Researcher: The target is a DUF2442 domain-containing protein from Eubacteriales: MPKITGLKPVEEYRIEIGFNNGNTIILDLKDKVQTTRFRELMDTNFFQQIKTDGNRIYWGEMTEISVTEIFELAQREIEDYF

The starting antibody Fv, numbered sequentially along each chain, is: VH: EVQLVESGGGLVQPGKSLKLSCEASGFTDGPSPMHWVRQAPGRGLESVAYISRDSSEIKYADAVKGRFTVSRDNAKNLLFLQMNILKSEDTAMYYCARYGSRSSYWGQGTMVTVSS VL: DIQMTQSPSSLPASLGDRVTINCQASQDIDRELNWYQQKPGKAPKLLIYYTSYLADGVPSRFSGSGSGRDSSFTISSLESEDIGSYYCQQGYSVLITFGPGTKLEIK

The predicted pose of the binder on its target:
Amino acid sequence: MPKITGLKPVEEYRIEIGFNNGNTIILDLKDKVQTTRFRELMDTNFFQQIKTDGNRIYWGEMTEISVTEIFELAQREIEDYF
Amino acid sequence: EVQLVESGGGLVQPGKSLKLSCEASGFTDGPSPMHWVRQAPGRGLESVAYISRDSSEIKYADAVKGRFTVSRDNAKNLLFLQMNILKSEDTAMYYCARYGSRSSYWGQGTMVTVSS
Amino acid sequence: DIQMTQSPSSLPASLGDRVTINCQASQDIDRELNWYQQKPGKAPKLLIYYTSYLADGVPSRFSGSGSGRDSSFTISSLESEDIGSYYCQQGYSVLITFGPGTKLEIK
Repeated sequence: MPKITGLKPVEEYRIEIGFNNGNTIILDLKDKVQTTRFRELMDTNFFQQIKTDGNRIYWGEMTEISVTEIFELAQREIEDYF
Repeated sequence: EVQLVESGGGLVQPGKSLKLSCEASGFTDGPSPMHWVRQAPGRGLESVAYISRDSSEIKYADAVKGRFTVSRDNAKNLLFLQMNILKSEDTAMYYCARYGSRSSYWGQGTMVTVSS
Repeated sequence: DIQMTQSPSSLPASLGDRVTINCQASQDIDRELNWYQQKPGKAPKLLIYYTSYLADGVPSRFSGSGSGRDSSFTISSLESEDIGSYYCQQGYSVLITFGPGTKLEIK
């Protein structure tokens, strides 16, 4: 699995995520902020406090997304578009 | 050590009121959204209520709307469930719960029995 | 509220069996579906979140799949400690709901 090396929250619920293989993913959580796991991200100040340990992105101790899940969410966005 | 501990259950007559408490301890990131979930004897799990970290968003299951009120005191790490106009179908073990991304935290429950 | 159904309601099985439990939601919940195990007299324990991800400490014999309205839960080889009740639960909204449960018994 690639490691996260860069992390930039952008407007609304989008995150630019850079990896050690040089790739970048833009993950859009707009359709996830209504769910039990991610409802707290609707507070934009909390959303901006995103962190990483290389293997996941997280907010506080309760909200996180692993690298594996980041790729799955991004792939589903592509599949839904087509 | 993370713990959730419910209290306040007991035997109560129909139409009466009861207030449940849940004390959270050992969490290092402060208050979080909390849930009340109940389980009637021999039955499945049923969500009762949801309350956000700052109490700005609250949701109830249809079966308890207008009768139950969830609230919290974050300074004391307490969650409450005020149950009014209790009915026999409210008889259940009541759990408080807190969800993480890859885990869930539950108390051991407090039993409420509504019987004449 | 999003209604959840589950099948079967009771599942007698032998040690070593592959067992499968199915879950359906009343609307599309994407992959926001969790699975819980509950032992008698104990609080529920999260096994699987977001359809297919194992919670910490959960053995790899447990798995999940599905999307939309339909999900399934599988134990690849049943062990004696797997006896208990299993519930699906949607997390698509903050007011969570559970399936009615499946009681897994050794025959």

How does it sit?

Modeller: Every structure and outcome here is computed by prediction rather than measured. Heavy CDR-H1 and CDR-H3 lie along target E61 to E64, with heavy S101 hydrogen-bonding to the backbone. Light CDR-L3 holds the target loop at T36, while CDR-L1 and CDR-L2 meet target K32 and the helix bearing E69, E72 and R76. This design is our initial template.

Researcher: What do light Y53R and Y92F do?

Modeller: They are predicted to be neutral. Arginine, like tyrosine, lies against the target helix, and adds salt bridges to E69 and E72 without a net gain. Light 92 remains peripheral.

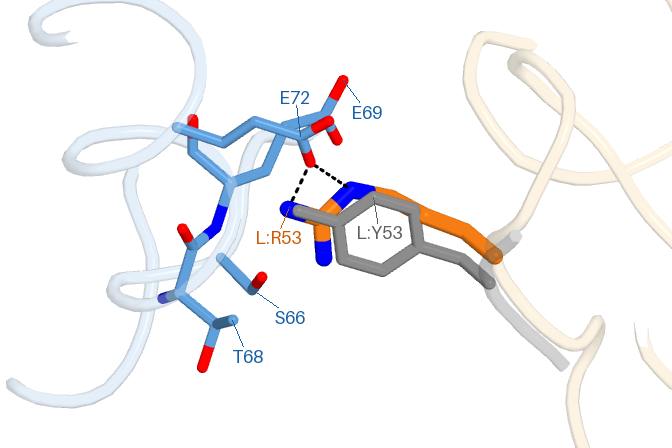
Light Y53R near target E69 and E72, with old side chains gray, new ones orange and target residues blue. Dashes in these pictures mark polar contacts in a single prediction; some don't hold up in repeat predictions, and the text doesn't count them.

Researcher: And heavy S101N with R102Q?

Modeller: This mutant comes out behind in the prediction. Asparagine loses a hydrogen bond to the target M62 backbone, and glutamine reduces the salt bridge with target E64 to a hydrogen bond. Either could matter.

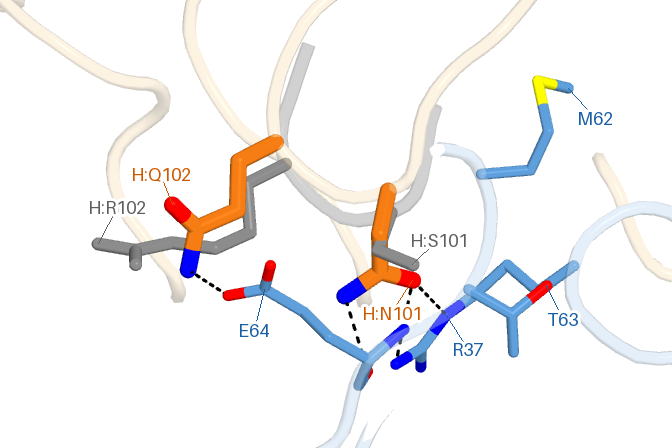
Heavy S101N and R102Q beside target M62 to E64.

Researcher: Heavy Y99N with light Y53H?

Modeller: Predicted binding is about unchanged. Heavy 99 loosens from target T36, and some heavy S101 hydrogen bonds go. Histidine keeps the hydrogen bond to target E72, so it may stand in for tyrosine.

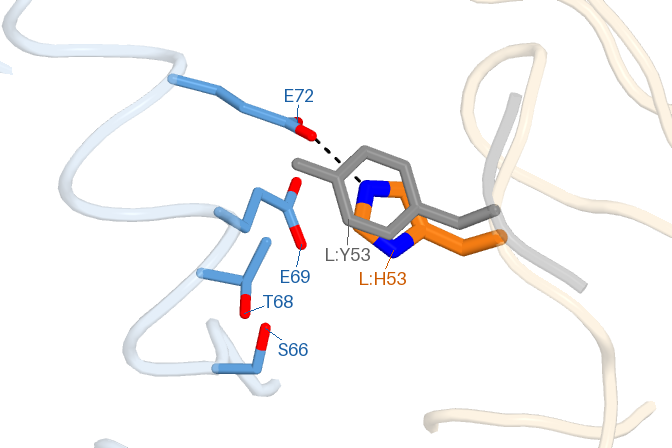
Light Y53H near target E69 and E72.

Researcher: What about heavy T28K and Y99L with light S93E?

Modeller: They are predicted to improve binding, and become the template. Heavy K28 lies against target E61 and bonds to it through its backbone, while heavy R98 gains a salt bridge there. Leucine withdraws from target T36, which light 93 still holds by its backbone. Better engagement of E61 may explain the gain, though no mutation is isolated.

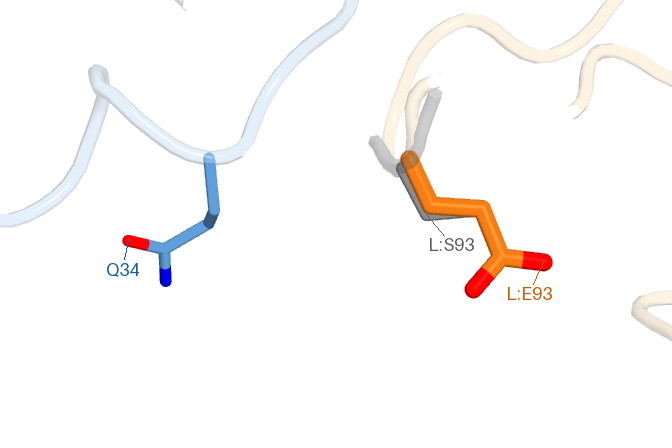
Light S93E beside target Q34.

Researcher: Heavy Y105T with light Y53E and V94I?

Modeller: That combination is predicted to be deleterious. Threonine gives up tyrosine's contact with target M62, and glutamate replaces a hydrogen bond to target E72 with likely repulsion. Isoleucine still rests against target R39.

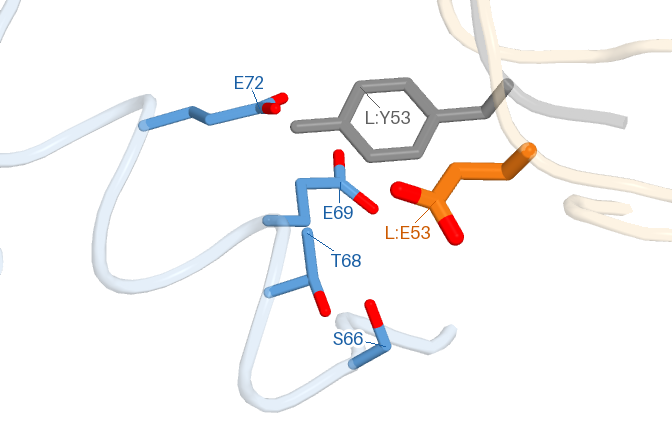
Light Y53E near target E69 and E72.

Researcher: How do heavy F27W and S101Y fare with light Y92P?

Modeller: They come out far behind in the prediction. Tyrosine leans on target R37 and loses serine's hydrogen bond to the target E64 backbone, perhaps through bulk. Tryptophan only grazes target E61, where phenylalanine sat closely, and proline stays marginal.

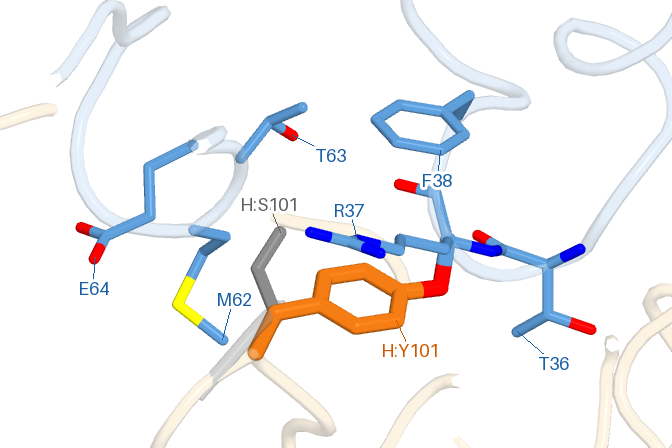
Heavy S101Y among target R37 and M62 to E64.

Researcher: Heavy R102S with S103R?

Modeller: The pair is predicted to be beneficial and joins the template. The salt bridge to target E64 moves to the previously unengaged heavy 103, despite target R56 nearby, while serine hydrogen-bonds to E64. Light E32 and Y50 also pick up target R37, which may contribute.

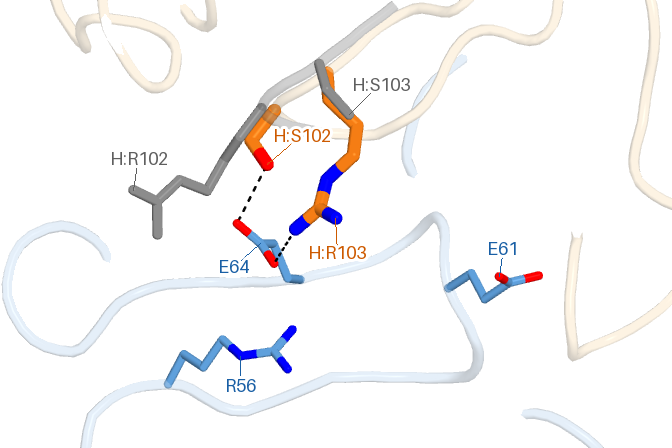
Heavy R102S and S103R near target R56 and E64.

Researcher: And heavy S101Y with S102N?

Modeller: These are predicted to impair binding greatly. Tyrosine touches plenty of the target but again loses the bond to its E64 backbone. Asparagine lets go of E64, and light E32 and Y50 lose target R37. The larger residues may displace the loop.

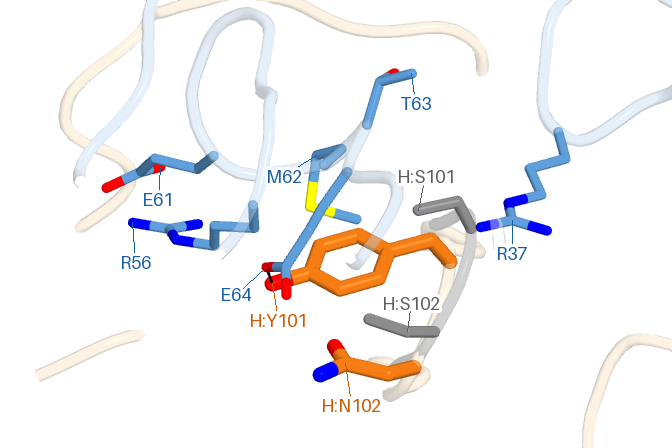
Heavy S101Y and S102N near target R37 and M62 to E64.

Researcher: Heavy G30L and G100A with light D30P?

Modeller: The mutant comes out behind in the prediction. Proline removes the salt bridges to target K32 and R76, a plausible cost. Alanine reaches target M62, but heavy S101 slips off target T63, and leucine finds no lasting partner.

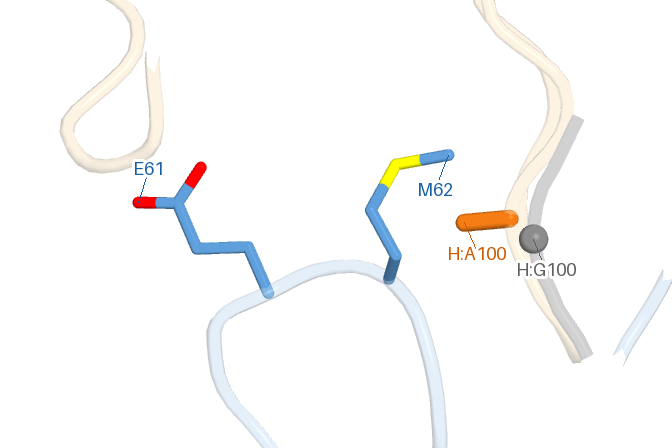
Heavy G100A near target E61 and M62.

Researcher: What of heavy R53A and R103P with light I96V?

Modeller: Together they are predicted to be neutral. Both arginines' salt bridges, to target E40 and E64, disappear, though heavy R98 takes over at E40 and may compensate. Valine keeps the contact with target T36.

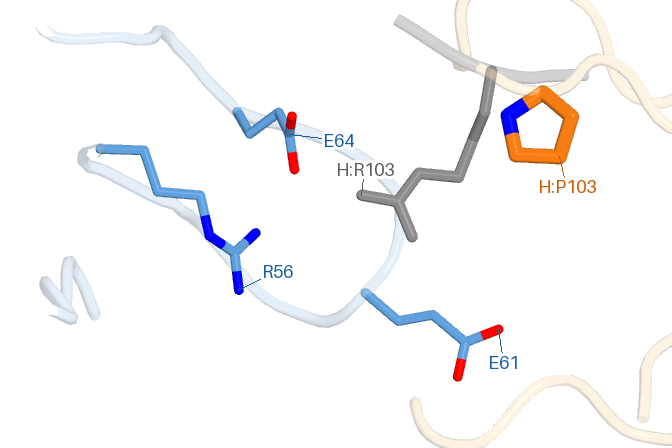
Heavy R103P near target R56 and E64.

Researcher: Heavy G30K and Y105R with light G91P?

Modeller: They are predicted to impair binding. Proline, lacking an amide hydrogen, retains only part of glycine's hydrogen bonding to target T36. Arginine still touches target M62, while lysine contacts nothing consistently, and heavy F27 loses target E61.

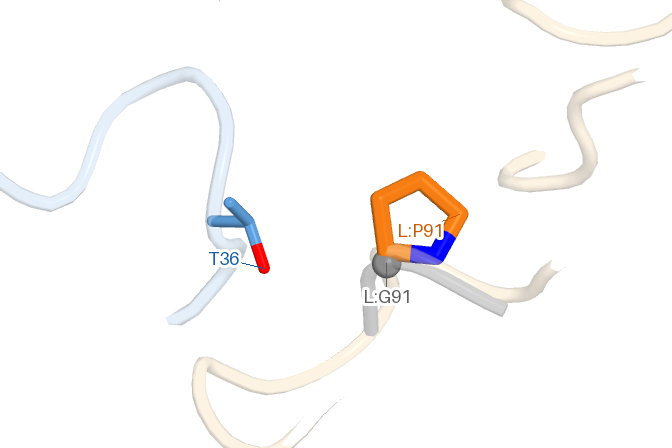
Light G91P beside target T36.

Researcher: Heavy K28H and G100S with light E93N?

Modeller: This set is predicted to be deleterious. Heavy 28 and light 93 keep their backbone bonds. Serine meets target M62 while heavy S101 leaves target T63, as with alanine, suggesting that a side chain at heavy 100 shifts the loop.

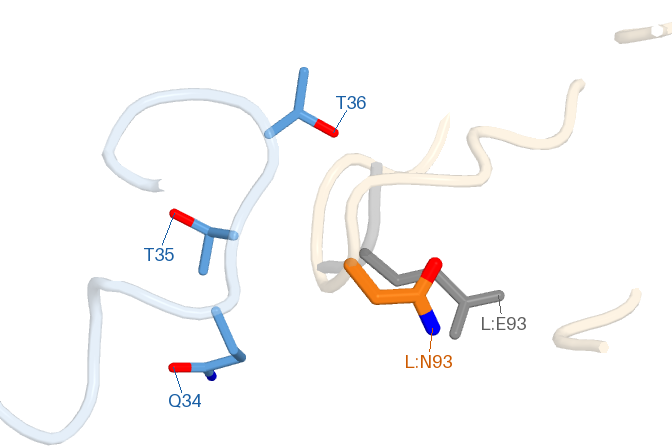
Light E93N near target Q34 to T36.

Researcher: How about heavy S32G with R53A?

Modeller: This mutant comes out ahead in the prediction and becomes the template. Heavy 53 loses its salt bridge to target E40, and heavy 32 no longer brushes target M62. However, heavy L99 reaches target T36, and heavy S101 gains a backbone bond to target R37 and contact with F38. Trimming may let CDR-H3 settle closer.

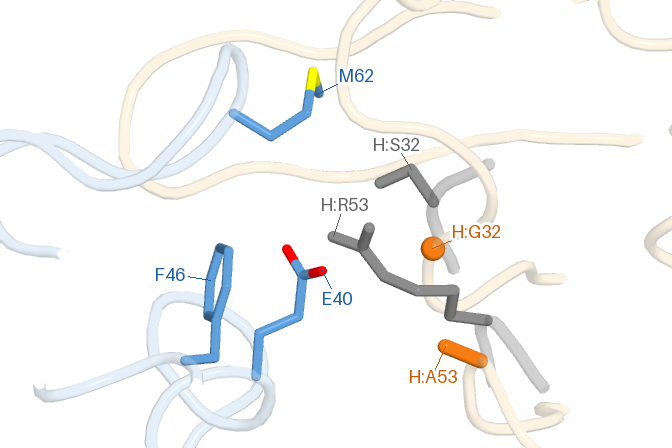
Heavy R53A and S32G near target E40, F46 and M62.

Researcher: Heavy D29G and E57G with light Y92R?

Modeller: Predicted binding holds about level. Heavy 29 sheds close contacts and an unfavorable charge beside target E61, while heavy 57 loses its salt bridge to target R39; these may offset each other. Light 92 stays at the fringe.

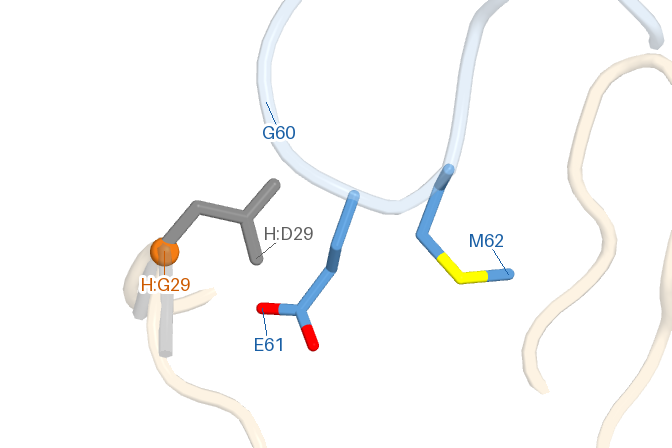
Heavy D29G beside target G60 to M62.

Researcher: Heavy S102D with R103S?

Modeller: The pair is predicted to be neutral. The hydrogen bond and salt bridge to target E64 go, and aspartate puts like charge beside it. The contacts don't explain this tolerance.

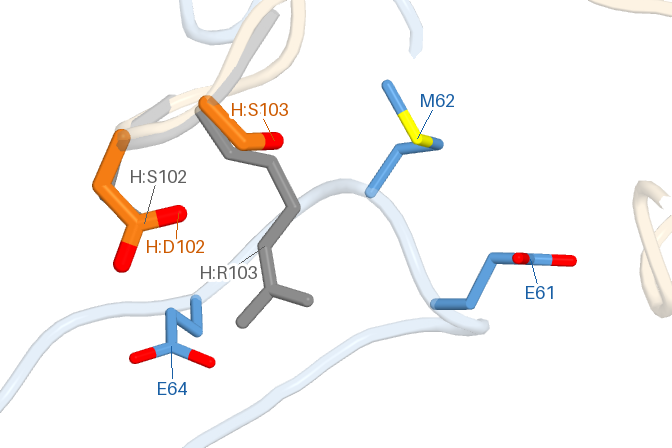
Heavy R103S and S102D near target M62 and E64.

Researcher: And heavy L99H and R103S with light E93S?

Modeller: The prediction shows little difference. Histidine and light S93 preserve the contacts with target T36, and the heavy 103 salt bridge to target E64 again seems dispensable.

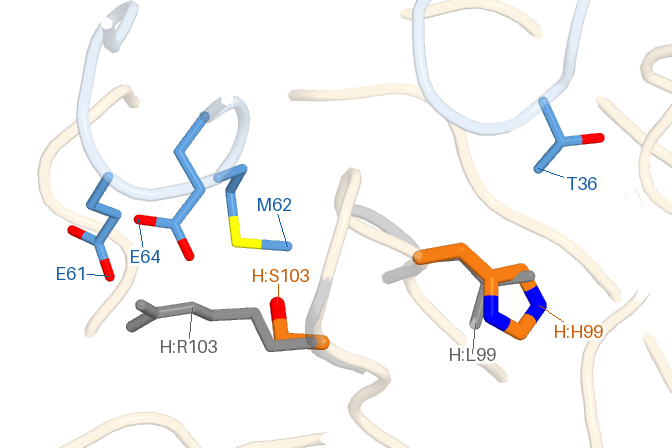
Heavy R103S and L99H near target T36 and E64.

Researcher: Heavy S101Q with light G91L?

Modeller: They are predicted to be strongly deleterious. Glutamine loses serine's backbone pairing with target M62 and its contacts with target F38 and T63, probably for lack of room. Leucine keeps the backbone bond to target T36 and adds contact there, but may share the blame.

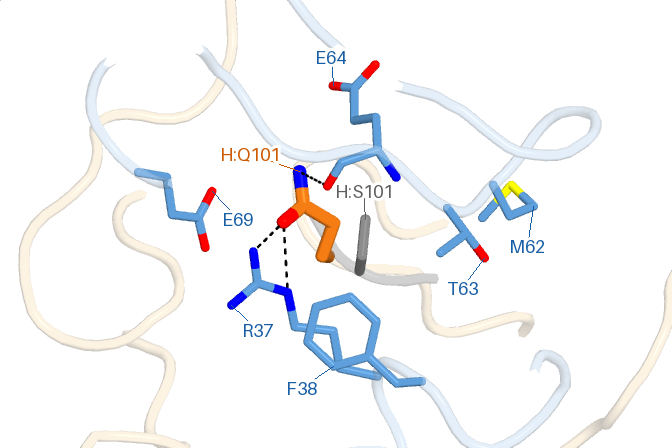
Heavy S101Q among target R37, F38 and M62 to E64.

Researcher: What about heavy L99Y and G100S with light Y53T?

Modeller: That mutant falls far behind in the prediction. Threonine appears too short for the target helix, losing T68, E69 and E72. Heavy Y99 still meets target T36, but serine again touches target M62, and heavy S101 loses its close fit against target R37.

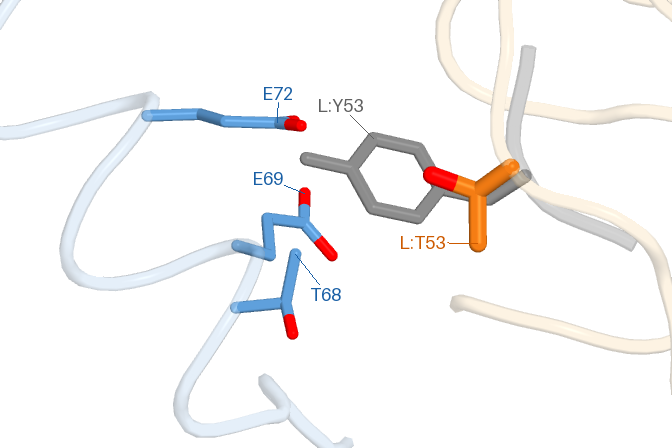
Light Y53T near target T68, E69 and E72.

Researcher: Which design is best overall?

Modeller: The template carrying heavy T28K, S32G, R53A, Y99L, R102S and S103R with light S93E. It comes out far ahead of the start in the prediction, with a confidently modelled interface: VH: EVQLVESGGGLVQPGKSLKLSCEASGFKDGPGPMHWVRQAPGRGLESVAYISADSSEIKYADAVKGRFTVSRDNAKNLLFLQMNILKSEDTAMYYCARLGSSRSYWGQGTMVTVSS VL: DIQMTQSPSSLPASLGDRVTINCQASQDIDRELNWYQQKPGKAPKLLIYYTSYLADGVPSRFSGSGSGRDSSFTISSLESEDIGSYYCQQGYEVLITFGPGTKLEIK

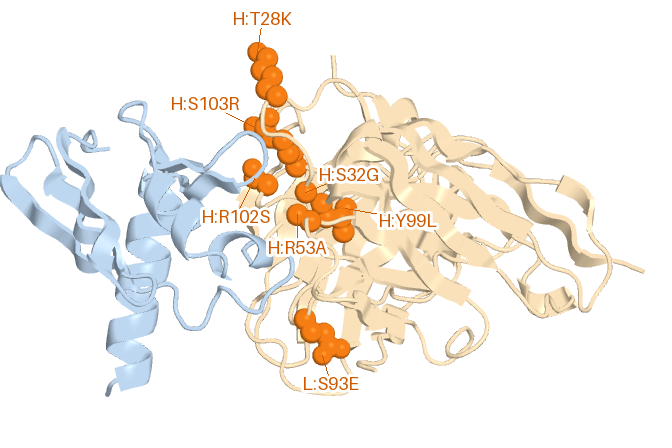
The final complex, with the target pale blue, the binder pale orange and changed side chains as orange spheres.

Researcher: What does this target want from a binder?

Modeller: Mutations came in groups, so the lessons are inferences. The predictions favor a compact CDR-H3, with glycine at heavy 100 and serine at heavy 101 bonding to the target backbone at M62 and E64. They also favor small residues at heavy 32 and 53 together, and tyrosine at heavy 105 against target M62.

On the light chain, they favor glycine at 91 against target T36, aspartate at 30 by target K32 and R76, and tyrosine, histidine or arginine at 53, reaching target E69 and E72.

Heavy 99 and 103 and light 93 accept varied side chains, and several salt bridges appear expendable. The predictions argue against enlarging heavy 100, heavy 101 or light 91, and against a short or acidic residue at light 53.